Researcher: The target is the PIN family toxin component of a toxin-antitoxin system from Pseudomarimonas arenosa.

Target sequence: MIDSNVWLDLLLFKDPRCAALRLAIERGDLQPLSNADCQSEWLRVLHYPALSLSDDQRAGLITAQADWVRLIASADTAGPRPANPRCRDPDDQKFLDLAVEQRANFLFSRDRALLRLSRRCQNAFQLWIGVPQDWPTDHHARLY

Starting nanobody sequence: EVQLVESGGGLVQAGGSLRLSCVASGISISNRQLAWYRQPPGNERDWVATITGSFTLYADSVKGRFTVSRDNAKNTLYLQMNSLEPEDTATYYCWDVQKNIWGQGTLVTVSS

Computed backbone of the complex, before any changes:
Amino acid sequence: MIDSNVWLDLLLFKDPRCAALRLAIERGDLQPLSNADCQSEWLRVLHYPALSLSDDQRAGLITAQADWVRLIASADTAGPRPANPRCRDPDDQKFLDLAVEQRANFLFSRDRALLRLSRRCQNAFQLWIGVPQDWPTDHHARLY
Amino acid sequence: EVQLVESGGGLVQAGGSLRLSCVASGISISNRQLAWYRQPPGNERDWVATITGSFTLYADSVKGRFTVSRDNAKNTLYLQMNSLEPEDTATYYCWDVQKNIWGQGTLVTVSS
């Protein structure tokens, strides 16, 4: 799982701290997941005037992100389970819920509200939450 | 087999309106990331709008004049085009981003 700010770092800012993550996606070692709610946030982020994006840049970012993600059908969600960890930021809850539901191994984020849950999610769901530069890169199987 | 079929193009006067349709088969459009593109004569394809879930993002060039909607019962994506200008003359395409599938296109000609 990749939150919208890490998508910007990967695709718009081309942040060198994301190099290991970018390479893993390009090699097929890691498969990003998304759903309709997460994609709607991505489109809202691309609309934000402070980014000063052109129509061509928006179209390119939509296509590039879509080429990398696997969309999960929302019909498979029974809604958040009561035992799911609560994120203080309600806008980030959708990323956490999808990651737990799909049994993802990784949630890449810089949001402190998500990062605070890292130890709990690792223990309960084998879900690593962290920034791209801290990602352990010794995996050899396709991961989510 | 996934197919997208556009229709509703034609000749219209400047200031007029048209509604384009994109009928999908082989997929349900309800959860898909779908787009409208247009290709002006002799030019590259330009992005018009992308719809996913609960949100549509429009190109600045069409914002306020064009509206995207879905009819899930008919498995059809619509593009309502209002206040048409000669620069809107193009072949309009519907696109499924995930499948990388394009429709055949429908021609819109706006005369002054």

Modeller: All structures and binding changes here are computed predictions, not measurements.

Researcher: For the first round, rate F55Y as a modification to the binder's binding.

Modeller: Very harmful, by prediction. F55, in CDR2, rests against the target's helical residues S40, L43 and R44. Tyrosine adds only a hydroxyl, yet the binder can no longer be placed reliably. Burying that polar group may be costly in this design, though there are no new contacts to confirm it. F55 stays.

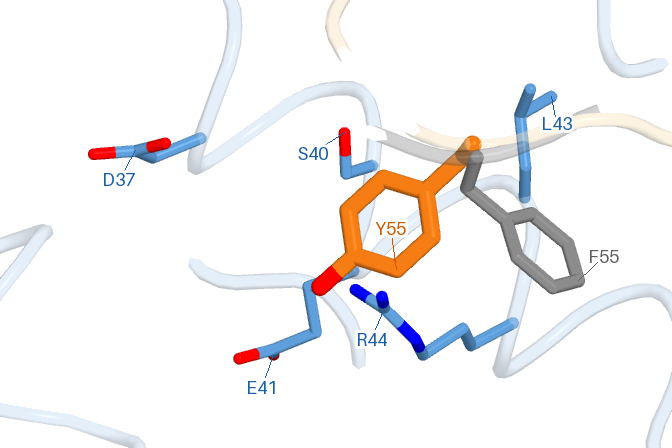
F55Y overlaid on the earlier pose near target S40, L43 and R44, with the old side chain gray, the new one orange and target residues blue. Only one of the repeated predictions is pictured each time, with dashes for its possible hydrogen bonds; the text counts only contacts that most of the models share.

Researcher: Could G53D cost the binder some of its grip on the target?

Modeller: No, the predicted grip stays about as before. G53 in CDR2 only grazes target A36 and S40. With aspartate the binder docks differently, and the new side chain finds no lasting partner. The starting design remains the parent, the best so far.

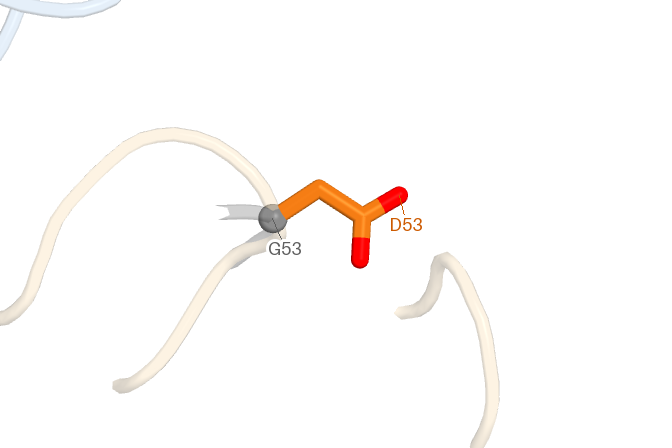
G53D, with the old binder overlaid on the new pose and no target residue near enough to draw.

Researcher: Predict the consequence of G53N for target engagement.

Modeller: Probably no change in engagement. Asparagine also gives a different pose and replaces glycine's faint contacts with nothing steady. Charged or neutral, a small polar side chain seems to offer little here, so G53 stays.

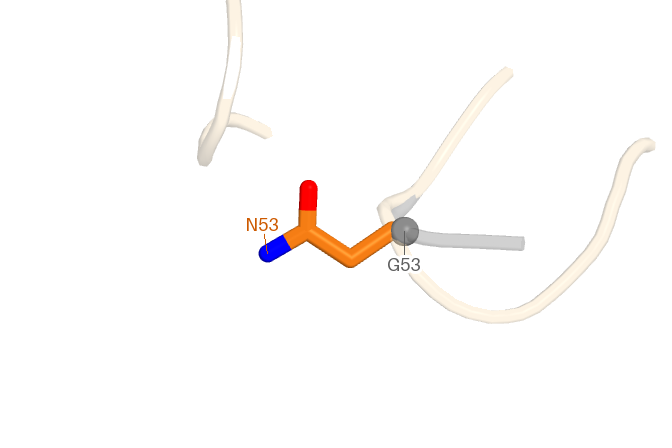
G53N, with the old binder overlaid on the new pose and no target residue within drawing range.

Researcher: Would the Q33D variant bind the target less well than the parent?

Modeller: Yes, far less well in the prediction. Q33 in CDR1 hydrogen-bonds to target Q39, whereas the variant has no dependable pose. Aspartate is shorter, charged and unable to donate a side-chain hydrogen bond, so it plausibly cannot replace the amide. Q33 is kept.

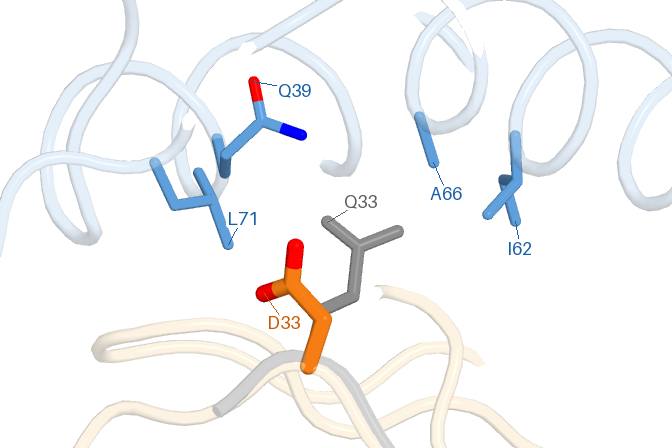
Q33D overlaid on the parent's pose, with target Q39, I62, A66 and L71.

Researcher: How do you rate T50K/T52V/Q98R?

Modeller: Very harmful, most likely. In the parent's CDR2, T50 lies against target I62, while T52 meets target Q39, S40 and L43 and makes a backbone hydrogen bond to S40. Q98 in CDR3 touches target L71 and hydrogen-bonds to the backbone of A66. The variant yields no convincing complex and is dropped. Two long, positive side chains may suit these hydrophobic neighbours poorly, but this round cannot separate the three substitutions.

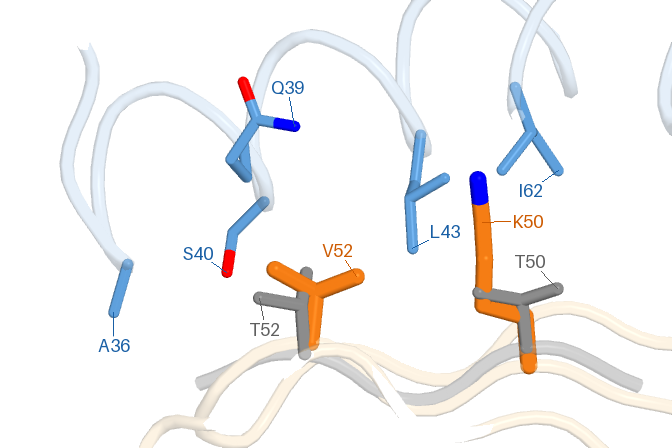
T52V and T50K overlaid on the parent's pose, with target A36, Q39, S40, L43 and I62.

Researcher: Could N31S/S54T/Q98R cost the binder some grip?

Modeller: Yes, the modelled grip loosens sharply. Binder N31 only brushes target L71, and binder S54 skims target S40 and R44, so Q98 has the most contact to lose. Again no reliable pose emerges. Q98R is common to both rounds, which makes it a suspect without isolating it. The parent stands.

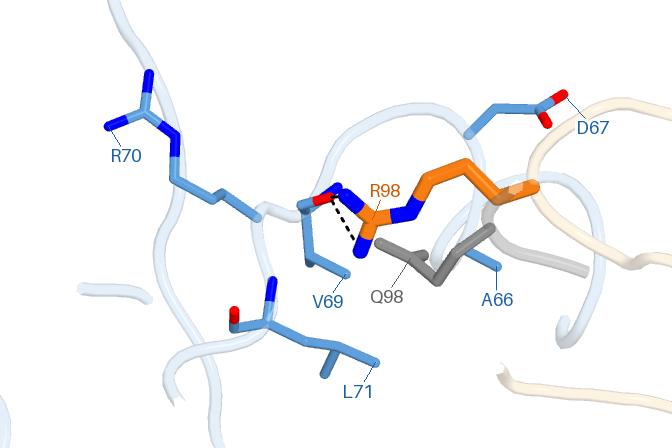
Q98R beside target A66, D67, V69, R70 and L71.

Researcher: What does F55L/L57Y/W95Q do to target engagement?

Modeller: Much weaker engagement is predicted. Binder F55 and L57 together cover target S40, L43, R44 and H47, while W95 in CDR3 just reaches target T63. The variant has no settled placement and is discarded. Removing one ring and adding another may spoil CDR2's fit, and losing tryptophan could disturb the binder's own packing.

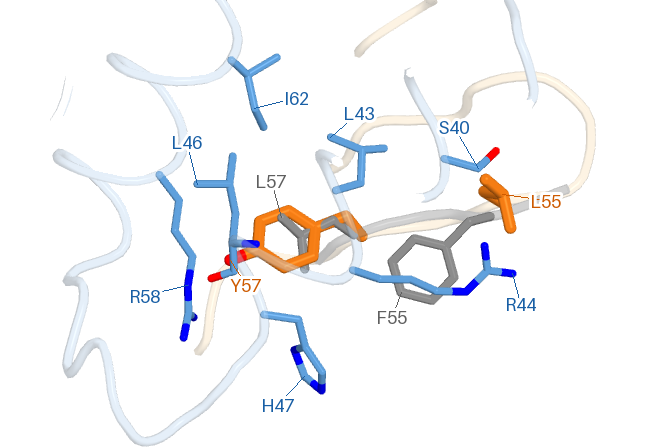
L57Y and F55L overlaid on the parent's pose, with target residues including S40, L43, R44 and H47.

Researcher: Would Q98D bind less well than the parent?

Modeller: Yes, it is expected to bind far less well. Glutamine's contacts with target A66 and L71 give way to an uncertain pose. A short carboxylate is probably a poor neighbour for leucine, and the result fits a dislike of charge at this position. Q98 stays.

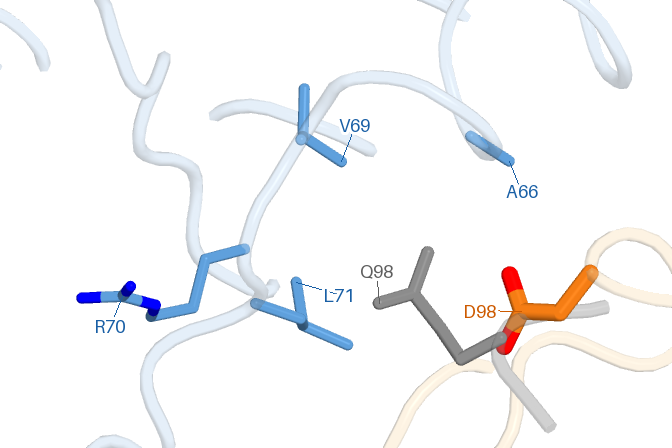
Q98D beside target A66, V69, R70 and L71.

Researcher: Rate T52V on its own.

Modeller: Beneficial, by prediction. Valine keeps threonine's contacts with target Q39, S40 and L43, including the backbone hydrogen bond to S40, and adds A36. Exchanging a hydroxyl for a methyl preserves the branched shape and probably suits the alanine and leucine on this helix face. The gain comes even though binder Q98 loses its bond to target A66. This also points to T50K, Q98R or both as the trouble in the earlier triple. The T52V variant becomes the parent.

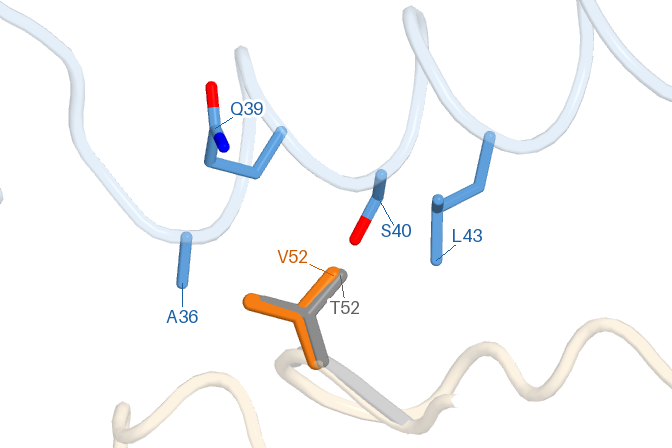
T52V with target A36, Q39, S40 and L43.

Researcher: Could T50I cost the binder some of its grip?

Modeller: Yes, the predicted grip loosens greatly. T50 sits against target I62, which might seem a natural partner for isoleucine, yet no trustworthy pose results. The extra bulk may not fit, or the hydroxyl may matter in a way the contacts do not show. T50 stays.

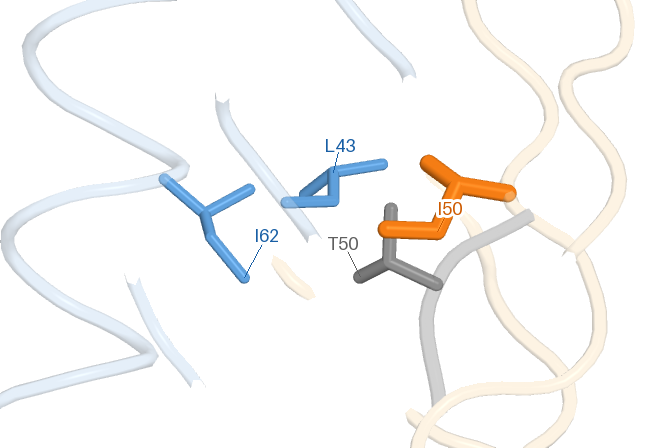
T50I with target L43 and I62.

Researcher: Predict the consequence of R32N/A59R/Q98Y for engagement.

Modeller: Probably much weaker engagement. Binder R32 grazes target L71, binder Q98 rests on that same leucine, and binder A59 lies against target D55. The variant cannot be docked with confidence and is set aside. Arginine could in principle pair with D55 but may be too large for alanine's space; no single substitution can be blamed.

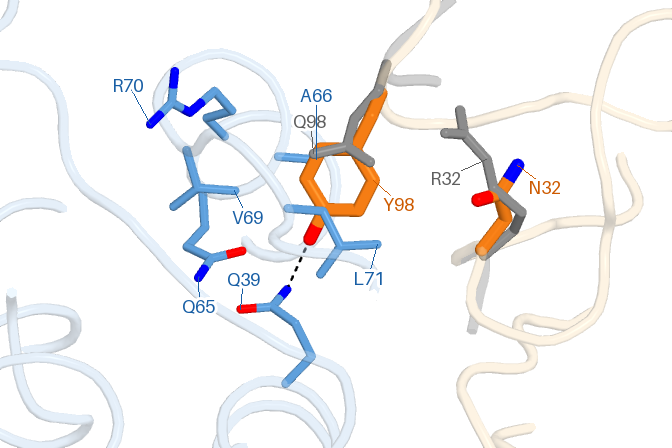
Q98Y and R32N with target Q39, Q65, A66, V69, R70 and L71.

Researcher: Would N31D/F55Y/Q98F bind less well than the parent?

Modeller: No, it is predicted to bind better, and it becomes the parent. Where Q98 meets only target L71, F98 spreads across Q39, A66, V69 and L71, a largely hydrophobic patch that should welcome a ring. D31 replaces faint contacts at target A36 and L71 with hydrogen bonds to the side chain and backbone of target S74. Y55 keeps phenylalanine's contacts with target L43 and R44, while binder W95 loses touch with target T63.

The credit cannot be divided yet. F55Y, so damaging alone in the starting design, is accommodated here, which suggests that its effect depends on the surrounding sequence.

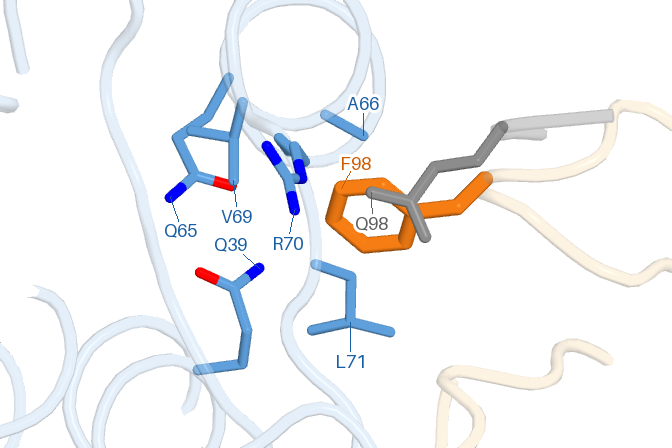
Q98F with target Q39, Q65, A66, V69, R70 and L71.

Researcher: Rate D31R/T50E/V97Y as a modification.

Modeller: Very harmful, most likely. It replaces the aspartate bonded to target S74, puts a charge where T50 now meets target L43 and I62, and enlarges binder V97, which scarcely reaches target A66. No credible pose remains. A buried glutamate is one plausible cause, though any of the three could contribute. None is kept.

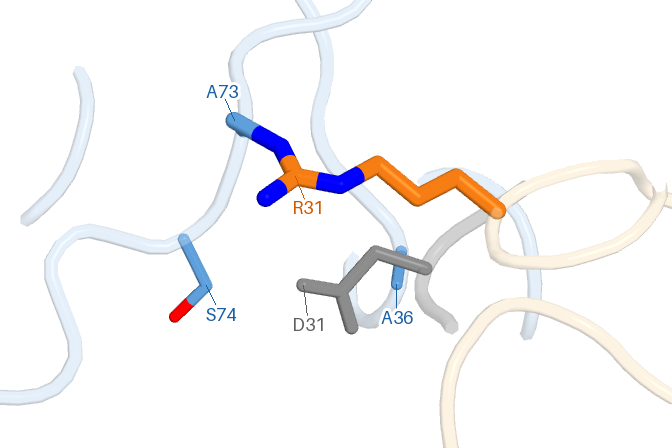
D31R near target A36, A73 and S74.

Researcher: Could I29L/V97T/F98Q cost the binder some grip?

Modeller: Yes, the computed grip loosens severely. Binder position 29 has no steady contact either way, and T97 picks up target I62, but Q98 only skims target A66 and L71 in the patch the ring covers. The binder shifts: its D31 loses both bonds to target S74, its W47 trades target R58 for H47, and its D46 approaches the like-charged target D55. Losing the ring is the likeliest cause, although it is not isolated. The parent is unchanged.

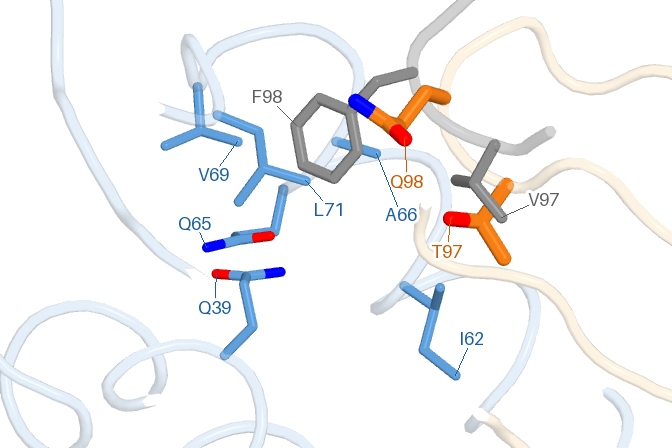
F98Q and V97T with target Q39, I62, Q65, A66, V69 and L71.

Researcher: What do you predict for engagement with D31T?

Modeller: Probably no change. Threonine gives up both hydrogen bonds and only brushes target L71 and S74. Those bonds therefore seem to add little, perhaps because water can replace them. D31 stays, but it is unlikely to be the main source of the gain from N31D/F55Y/Q98F.

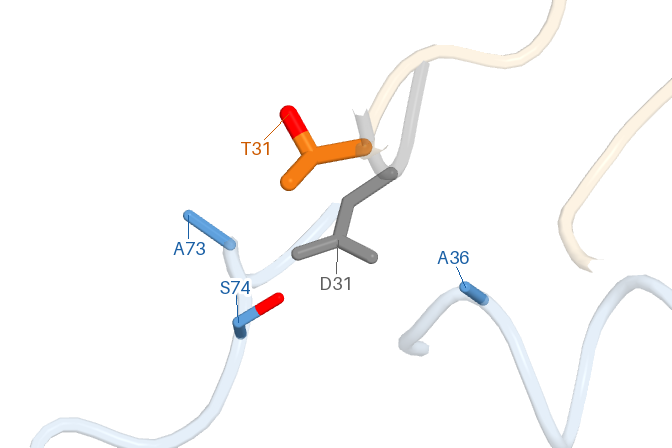
D31T near target A36, A73 and S74.

Researcher: Would L57T bind less well than the parent?

Modeller: Yes, less well, according to the prediction. Leucine lies against target L43 and H47. Threonine still meets L43 and forms a hydrogen bond to H47, and binder Y55 gains target S40, but binder T50 loses target I62. The new bond apparently does not repay the loss of leucine's larger nonpolar surface, so L57 stays.

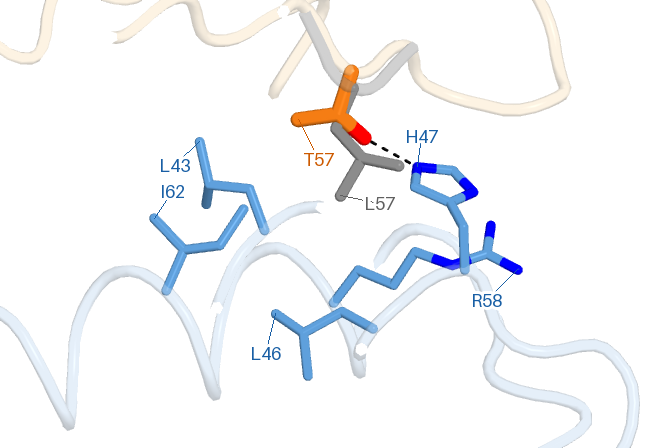
L57T with target L43, L46, H47, R58 and I62.

Researcher: How does T50F rate?

Modeller: Harmful, most likely. Threonine touches target L43 and I62; phenylalanine touches target A59 and I62. The binder's framework W47 gains a hydrogen bond to the backbone of target D55 but leaves R58 and I62, and binder L57 leaves target L43. The ring seems to make room at its neighbours' expense, and it is not carried forward.

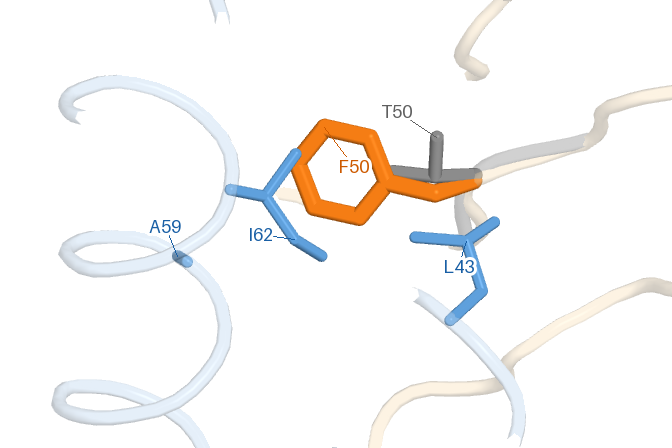
T50F with target L43, A59 and I62.

Researcher: Could T50I cost the current parent some of its grip?

Modeller: Yes, the predicted grip again loosens greatly. Isoleucine also exchanges target L43 for A59 while keeping I62, and the pose moves. Binder W47 and Y55 gain hydrogen bonds to target D56 and H47 respectively, but binder D31 and Q33 lose theirs to target S74 and Q39. Since the larger phenylalanine does less damage, shape probably matters as well as size. T50 stays.

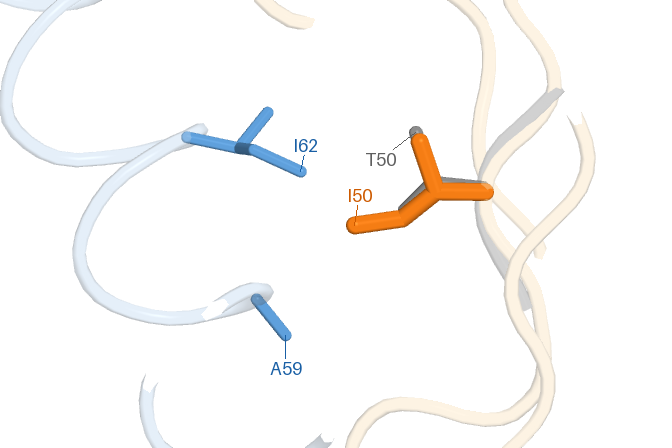
T50I with target A59 and I62, the old binder overlaid on the new pose.

Researcher: Which design is best overall?

Modeller: The one carrying N31D/T52V/F55Y/Q98F. It is predicted to bind better than the start, with a confidently modelled interface.

Final sequence: EVQLVESGGGLVQAGGSLRLSCVASGISISDRQLAWYRQPPGNERDWVATIVGSYTLYADSVKGRFTVSRDNAKNTLYLQMNSLEPEDTATYYCWDVFKNIWGQGTLVTVSS

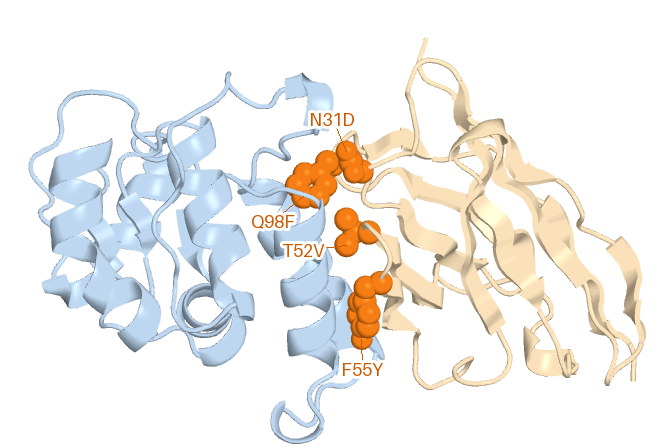
The whole final complex, with the target pale blue, the binder pale orange and the side chains of N31D/T52V/F55Y/Q98F as orange spheres.

Researcher: What does this target want from a binder?

Modeller: The predictions favor closely fitted, mostly nonpolar side chains against its helices and the adjoining loop. That means valine at binder position 52 against target A36 and L43, a ring at 55 over target L43 and R44, leucine at 57 beside target H47, and probably phenylalanine at 98 on target A66, V69 and L71. They favor keeping the small T50 against target I62 and the Q33 amide bonded to target Q39. The framework also takes part, though its role is untested: binder W47 covers target D55, R58, A59 and I62, and binder D60 forms a salt bridge with target R58.

Binder positions 31 and 53 tolerate the small polar substitutions tried singly, without gain. The predictions argue against enlarging position 50, shrinking 57 to threonine, placing aspartate at 33 or putting charge at 98, and against giving up a good nonpolar fit for an extra hydrogen bond.